Interviewer: The target is a PRC-barrel domain-containing protein from Methanobrevibacter.

Target sequence: MENTVAKPNTHRREEKLWSEIKSYQVATNNARILGVLDELIINEKTGKIVDIAVKVEAGRNIHVKGAKRRGDLLLIPFTKIEKVGEFIIVTE

Starting binder: SSERDRAEAIMFMYGLVNEPEFVKVLDENGNIRPLSEEVRQRLIEMALEKYGEDWRKYFEAQQ

Predicted starting complex, target first:
Amino acid sequence: MENTVAKPNTHRREEKLWSEIKSYQVATNNARILGVLDELIINEKTGKIVDIAVKVEAGRNIHVKGAKRRGDLLLIPFTKIEKVGEFIIVTE
Amino acid sequence: SSERDRAEAIMFMYGLVNEPEFVKVLDENGNIRPLSEEVRQRLIEMALEKYGEDWRKYFEAQQ
Repeated sequence: MENTVAKPNTHRREEKLWSEIKSYQVATNNARILGVLDELIINEKTGKIVDIAVKVEAGRNIHVKGAKRRGDLLLIPFTKIEKVGEFIIVTE
Repeated sequence: SSERDRAEAIMFMYGLVNEPEFVKVLDENGNIRPLSEEVRQRLIEMALEKYGEDWRKYFEAQQ
């Protein structure tokens, strides 16, 4: 049975923003696709975003300076983000 | 730059407000931990001081 989950329309803005952010693909400024945004890491004391965590494709070479691998996630310093549009673009 | 500031406001507030599982925190000892509700509320207060009450406009510009 194919049913669309019916939700009250009172939450449409939050769902739209969440869907836009969490579904973003991450690529480099040299057009290399890295993966999909999975988590944000925020410094508890300063309130600054430290890293974005990207779920990366297996077997890809990682050419982002300062990035660190944690399991299937690649932690990329937030200062590497150049643009957020159709893709999140990070500087290699 | 204004693009990175906008991106930070969007990602920060969206995650803290709508999806706490999307957000992890780095504590003073360098450990990455889940976002507790107490910490989440404190971080939202800090972000409101930093971005002001205008932070919602970053989400509304898509209409």

All structures and binding effects here are computational predictions, not experimental measurements.

The first candidate carries p.Tyr14Lys, p.Leu26Tyr and p.Met46Leu. In the starting binder, Tyr14 hydrogen-bonds to target Trp18 and Ser19, Leu26 rests on target Val50, and Met46 on target Thr46. What happens?

Designer: Predicted binding is about the same, so the starting design remains the incumbent. Binder Tyr26 adds a hydrogen bond to target Asp51, while Lys14 loses the tyrosine's bonds and Leu46 makes little contact. Gains and losses may cancel.

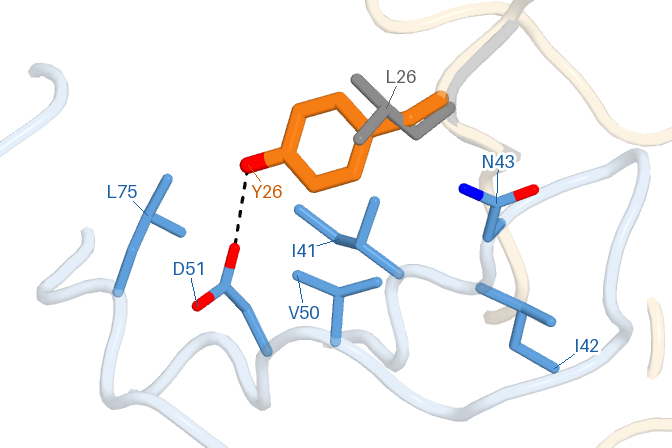
Change p.Leu26Tyr is shown with the old side chain gray, the new one orange, and target residues, including Ile41, Val50 and Asp51, blue. Dashes in these pictures mark polar contacts in a single prediction; only those that persist from model to model count as bonds in the text.

Interviewer: What about p.Arg4Lys, p.Met46Phe and p.Lys50Arg? The originals sit by target Phe78, Thr46 and Lys48, respectively.

Designer: The predicted effect is neutral. Binder Lys4 and Phe46 keep similar contacts, and Arg50 bonds to the target backbone at Thr46 and Gly47, without evident net benefit.

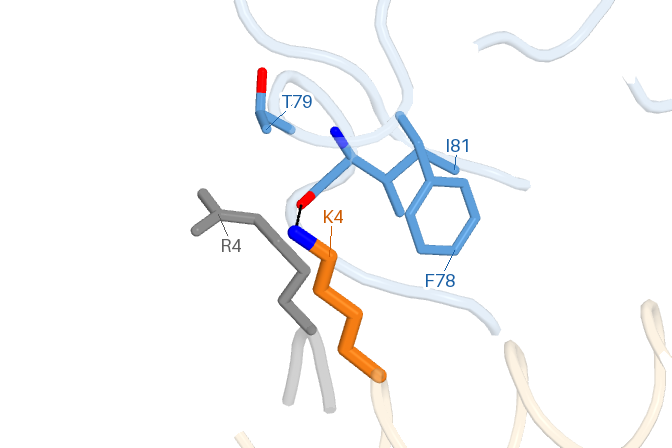
Change p.Arg4Lys appears beside target Phe78, Thr79 and Ile81.

Interviewer: Next come p.Tyr14Trp, p.Asn18Arg and p.Val23Trp. Binder Tyr14 lies against target Trp18, Asn18 has no steady partner, and Val23 meets target Ile42.

Designer: This candidate underperforms in silico. Binder Trp23 reaches more target residues, but the pose shifts and Trp14 loses steady contact, possibly removing an anchor.

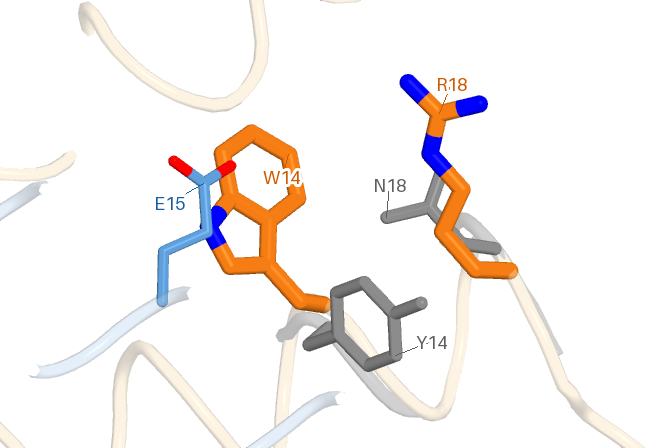
Changes p.Tyr14Trp and p.Asn18Arg appear with target Glu15, the old binder overlaid on the new pose.

Interviewer: And p.Arg4Ser, p.Phe12Arg and p.Tyr14Asp, all in the first helix? The old side chains touch target Phe78, Ile49 and Trp18, respectively, among others.

Designer: Together they are predicted to stabilize the complex, giving a new incumbent. Binder Arg12 keeps the phenylalanine's packing partners and bonds to the backbone of target Gly47. Binder Asp14 retains the backbone bonds and adds one to target Ser19, while Ser4 disengages. The added polar contacts may help, though no change is isolated and the pose moves.

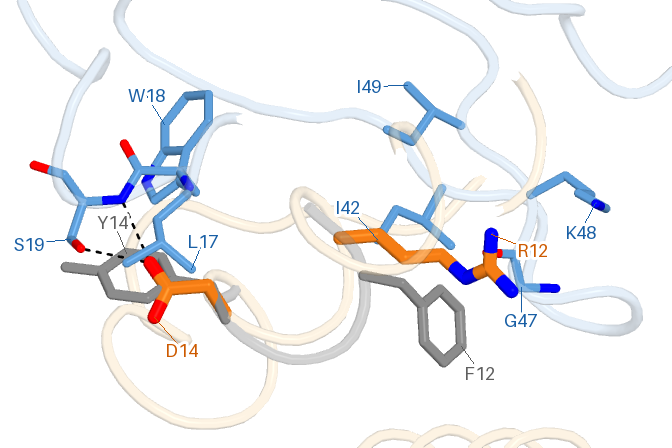
Changes p.Phe12Arg and p.Tyr14Asp appear with target Trp18, Ser19 and Gly47, the old binder overlaid.

Interviewer: On that background, consider p.Asp14Ser, p.Val25Gly and p.Leu26Arg. Besides the aspartate, these replace binder strand residues touching target Glu44 and Val50.

Designer: It is a poorer predicted binder. Although binder Arg26 forms a salt bridge with target Asp51, Ser14 loses the bonds to target Ser19, and glycine may loosen the strand.

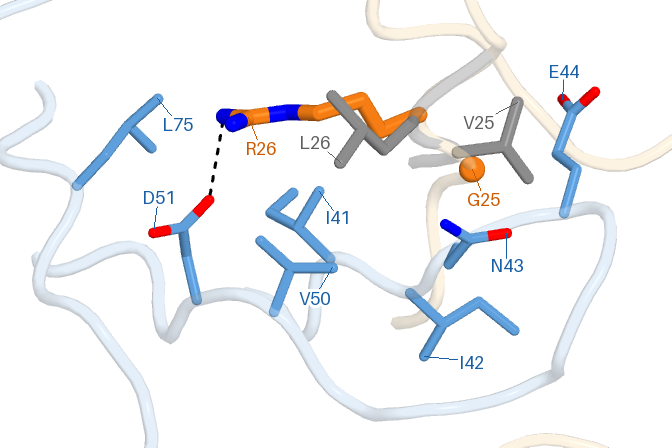
Changes p.Leu26Arg and p.Val25Gly appear near target Glu44, Val50 and Asp51.

Interviewer: How about p.Gly15Tyr, p.Glu28Tyr and p.Tyr58Ile? Binder Gly15 and Tyr58 graze target Trp18 and Leu17, and Glu28 pairs with target Lys45.

Designer: The candidate is level with the incumbent, which stays. Binder Tyr15 settles against target Leu37 and Leu40, but losing the salt bridge to target Lys45 may offset that.

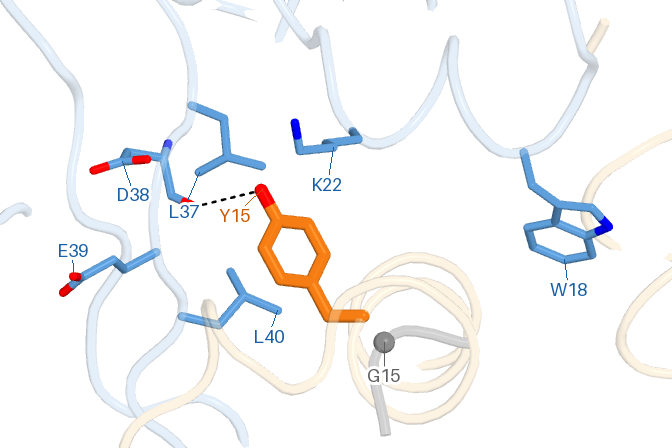
Change p.Gly15Tyr appears with target Leu37, Asp38 and Leu40.

Interviewer: Take p.Asp14Arg, p.Leu26Trp and p.Leu43Asn. Binder Asp14 bonds to target Ser19, Leu26 pairs its backbone with target Ile42 and Glu44, and Leu43, in the second helix, only brushes the target.

Designer: The predicted effect is strongly negative. All three new residues find hydrogen bonds, but the original bonds at binder positions 14 and 26 disappear. Disrupted strand pairing is one plausible cause.

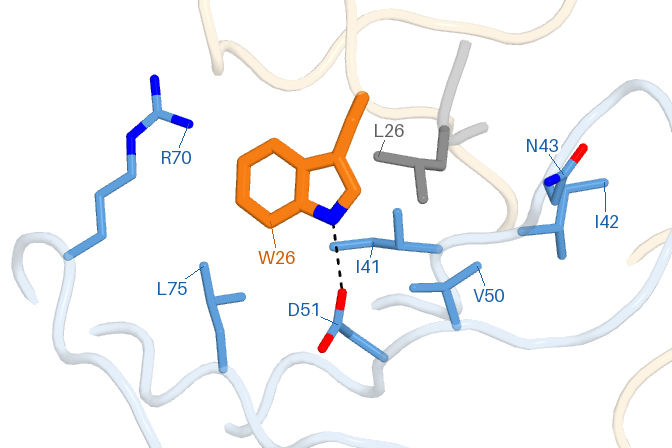
Change p.Leu26Trp appears beside target Ile41, Asp51 and Leu75.

Interviewer: What do p.Gly15Phe, p.Glu19His and p.Phe22Lys do? All three originals lie by target Trp18, and binder Glu19 also forms a salt bridge with target Lys22.

Designer: This candidate outperforms the incumbent in silico and replaces it. In a shifted pose, binder Phe15 nestles against target Tyr24, Leu37 and Leu40, and binder Asp14 now bonds to that tyrosine. Binder His19 has no steady partner, and the new lysine keeps only a backbone bond. Covering a hydrophobic patch with a ring probably helps, though the changes come together.

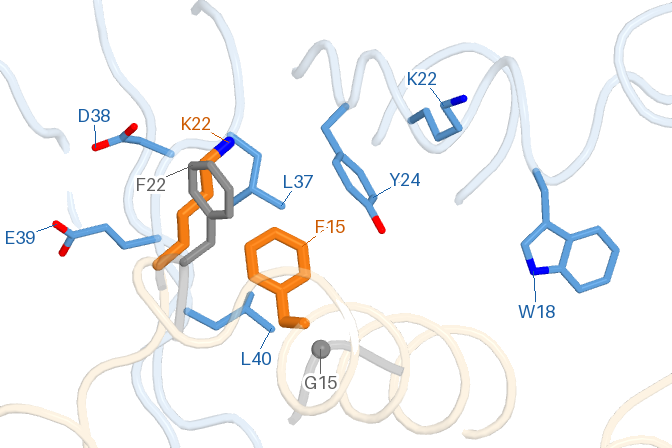
Changes p.Phe22Lys and p.Gly15Phe appear with target Trp18, Tyr24, Leu37 and Leu40.

Interviewer: From there, consider p.Met11Trp, p.Phe15Ile and p.Leu43Asn. Binder Met11 touches target Phe78, Phe15 covers that patch, and Leu43 remains peripheral.

Designer: They are predicted to destabilize the complex greatly. Binder Trp11 makes broad contact, but Ile15 misses target Tyr24 and Leu37, and binder Leu26 loses a backbone bond. The altered shapes may seat the binder less well.

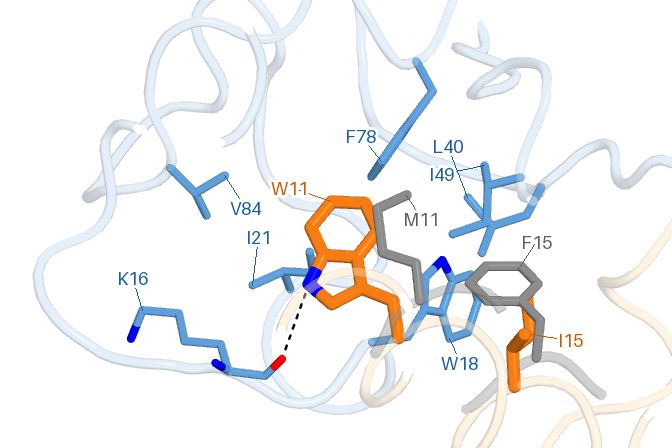
Changes p.Met11Trp and p.Phe15Ile appear among target Trp18, Leu40 and Phe78.

Interviewer: And p.Ser4Thr, p.Ala7His and p.Phe15Leu? Binder Ser4 skims target Phe78, Ala7 meets target Val84, and Phe15 sits on its patch.

Designer: That is a far poorer predicted binder. Its Leu15 touches target Trp18 and Leu40 but not Tyr24, suggesting hydrophobicity alone is insufficient. Binder His7 also hardly reaches target Val84.

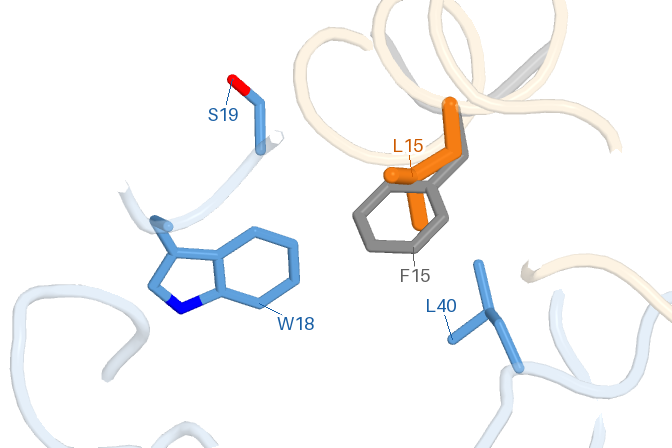
Change p.Phe15Leu appears with target Trp18 and Leu40, the old binder overlaid.

Interviewer: Next are p.Leu16Ala, p.Lys24Glu and p.Leu26Ile. The leucines contact target Ile42 and Val50, and the lysine forms a salt bridge with target Glu39.

Designer: The prediction hardly moves, and the incumbent stays. Binder Glu24 faces a like charge at target Glu39 but pairs with target Arg70, perhaps compensating. Binder Ala16 loses contact, while the strand's backbone bonds survive.

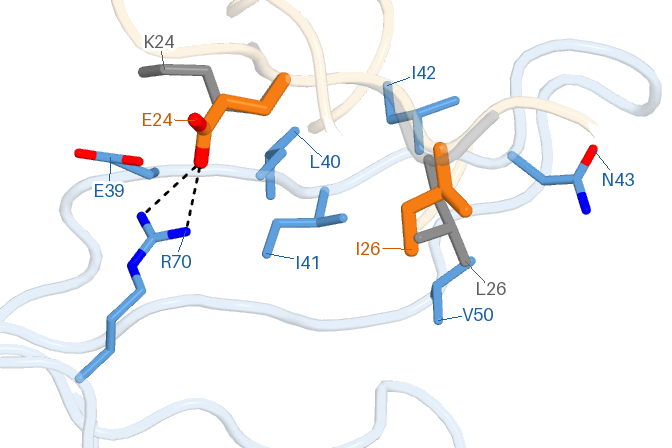
Changes p.Leu26Ile and p.Lys24Glu appear with target Glu39, Val50 and Arg70.

Interviewer: What about p.Glu3Asp, p.Lys22His and p.Arg42Gln? Binder Glu3 scarcely reaches the target, while binder Lys22 and Arg42 bond to the target backbone at Leu40 and Glu44.

Designer: There is no clear predicted difference, so none is kept. Binder His22 adds contacts with target Trp18 and Asp38, while Gln42 lets go, possibly an even trade.

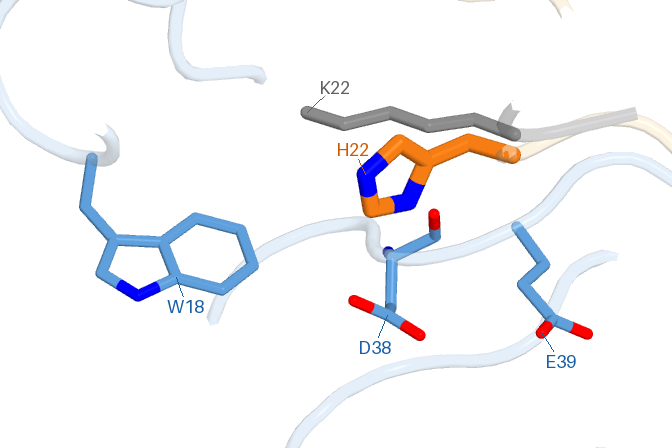
Change p.Lys22His appears near target Trp18, Asp38 and Glu39.

Interviewer: Now p.Glu3Gln, p.Met11Trp and p.Lys24Arg. The old glutamate is peripheral, the methionine meets target Phe78, and the lysine pairs with target Glu39.

Designer: The predicted effect is negative. Binder Trp11 touches a wide hydrophobic surface, so contacts alone do not explain it. The ring may crowd the site, or binder Arg24 may be repelled by target Arg70.

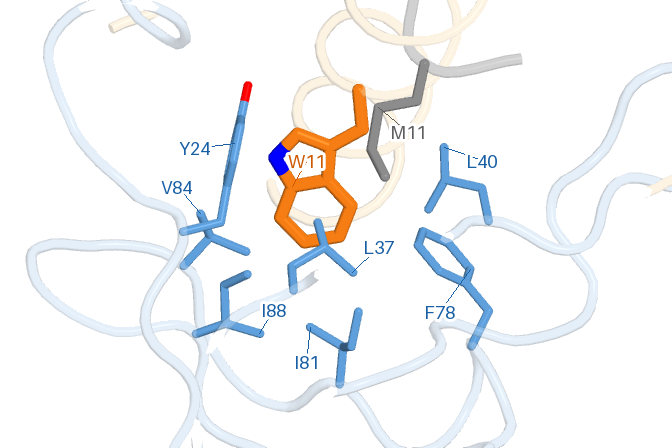
Change p.Met11Trp appears among target Tyr24, Leu40, Phe78 and Ile88.

Interviewer: How do p.Ser4Arg, p.Asp14Ala and p.Lys50Glu fare? Binder Ser4 grazes target Phe78, Asp14 bonds to target Tyr24, and Lys50 has no steady partner.

Designer: The candidate underperforms in silico. None of the new residues engages firmly, and binder Glu8 leaves target Ile49 as the pose shifts. The lost hydrogen bonds may account for it.

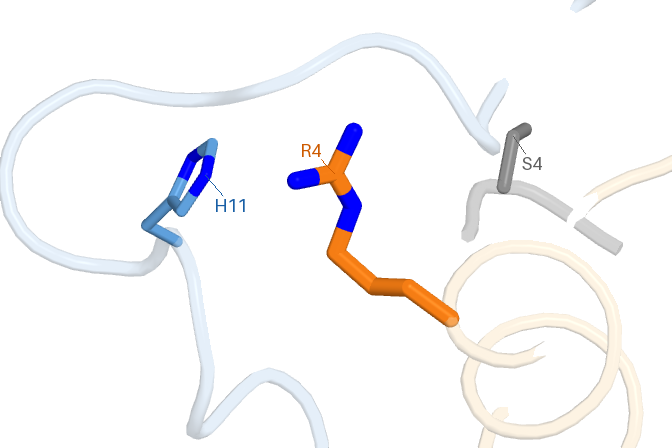
Change p.Ser4Arg appears with target His11, the old binder overlaid.

Interviewer: Consider p.Ser4Met, p.Glu8Arg and p.Phe15Asn. The serine makes little contact, the glutamate bonds to the backbone of target Ile49, and the phenylalanine covers the target's Tyr24 patch.

Designer: A large destabilization is predicted. Binder Met4 gains packing around target Val84, but Arg8 loses the backbone bond and Asn15 retains only target Leu40. A small polar side chain probably suits that patch poorly.

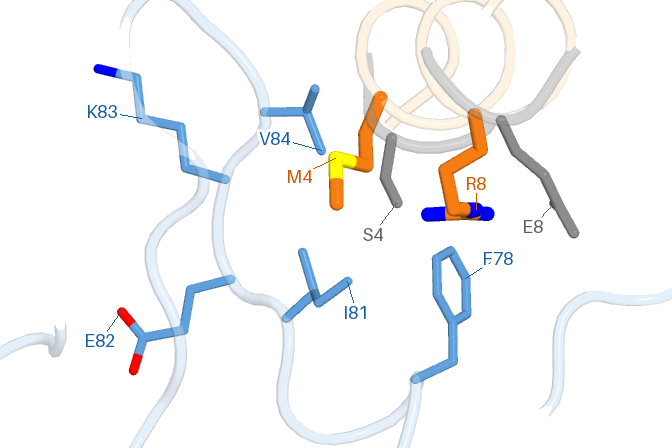
Changes p.Glu8Arg and p.Ser4Met appear with target Phe78, Ile81 and Val84, the old binder overlaid.

Interviewer: And p.Phe15Arg, p.Lys24Val and p.Leu43Thr? These replace the same ring, the partner of target Glu39, and a light contact near target Gly47.

Designer: This one underperforms by a wide margin in silico. Binder Arg15 reaches target Leu37 and Leu40 but loses Tyr24, and placing charge there may be costly. Binder Val24 gives up the salt bridge, while Thr43 stays marginal.

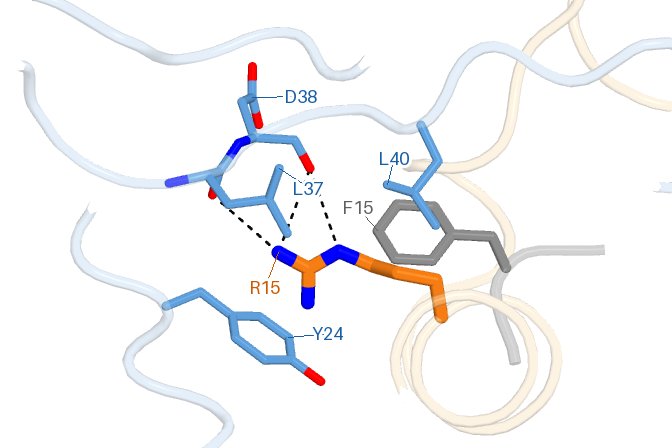
Change p.Phe15Arg appears with target Tyr24, Leu37, Asp38 and Leu40.

Interviewer: What of p.Val23Phe, p.Lys24Ala and p.Leu43Phe? The valine rests on target Ile42, the lysine pairs with target Glu39, and the leucine brushes target Glu44 and its neighbors.

Designer: The predicted effect is sharply negative. Both rings add contacts, yet binder Arg12 and Leu26 lose their bonds to target Gly47 and Ile42, respectively. Extra bulk may push the binder out of position.

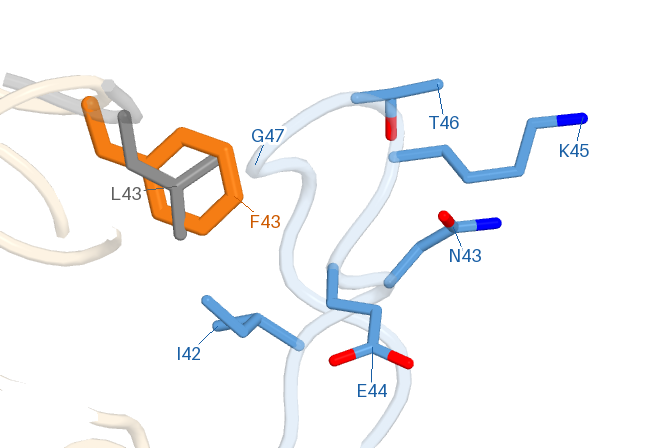
Change p.Leu43Phe appears beside target Glu44, Thr46 and Gly47.

Interviewer: Take p.Arg12Leu, p.Phe15Ile and p.Lys22Leu. The arginine and lysine bond to the target backbone at Gly47 and Leu40, and the ring meets target Tyr24, Leu37 and Leu40.

Designer: It is a poorer predicted binder. Its Leu12 packs but cannot make the arginine's hydrogen bond, and both Ile15 and Asp14 miss target Tyr24. Either loss could contribute.

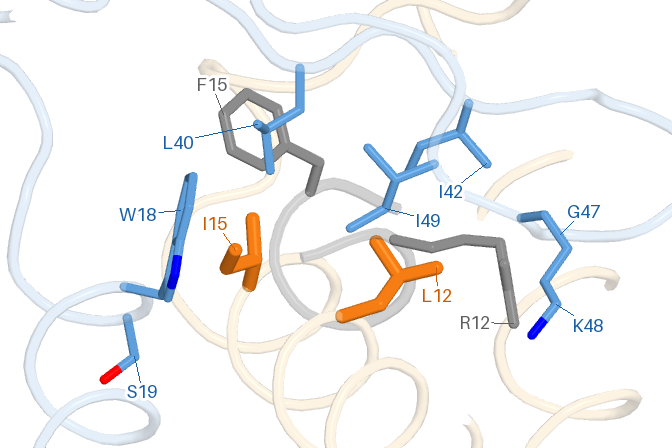
Changes p.Arg12Leu and p.Phe15Ile appear with target Trp18, Leu40, Ile42 and Ile49.

Interviewer: Which design is best overall?

Designer: The incumbent, carrying p.Arg4Ser, p.Phe12Arg, p.Tyr14Asp, p.Gly15Phe, p.Glu19His and p.Phe22Lys. It is a far better predicted binder than the start, with a confidently modelled interface.

Final binder: SSESDRAEAIMRMDFLVNHPEKVKVLDENGNIRPLSEEVRQRLIEMALEKYGEDWRKYFEAQQ

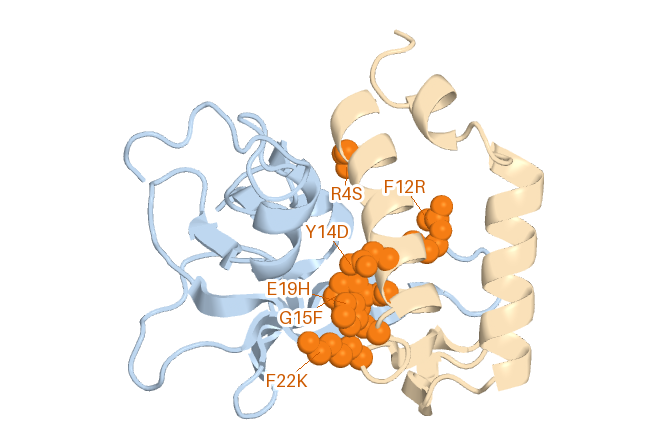
The final complex shows the target pale blue, the binder pale orange, and side chains differing from the start as orange spheres.

Interviewer: What does this target want from a binder?

Designer: The changes come in groups, so individual preferences are inferred. On the binder's first helix, the predictions favor Phe15 against target Tyr24, Leu37 and Leu40; every candidate replacing it fares worse. They also favor hydrogen-bonding side chains around it: binder Glu8, Arg12 and Asp14, reaching target Ile49, Gly47 and Tyr24, respectively.

The other anchor is backbone pairing of binder positions 22, 24 and 26 with target Leu40, Ile42 and Glu44. Side chains there tolerate some variation, even a charge reversal, but candidates that break the pairing fare much worse.

The predictions disfavor tryptophan for binder Met11 and aromatics for binder Val23, despite the added contacts. They also favor keeping binder Leu43: it scarcely meets the target, yet each replacement accompanies a large predicted loss, perhaps because it supports the binder's own fold.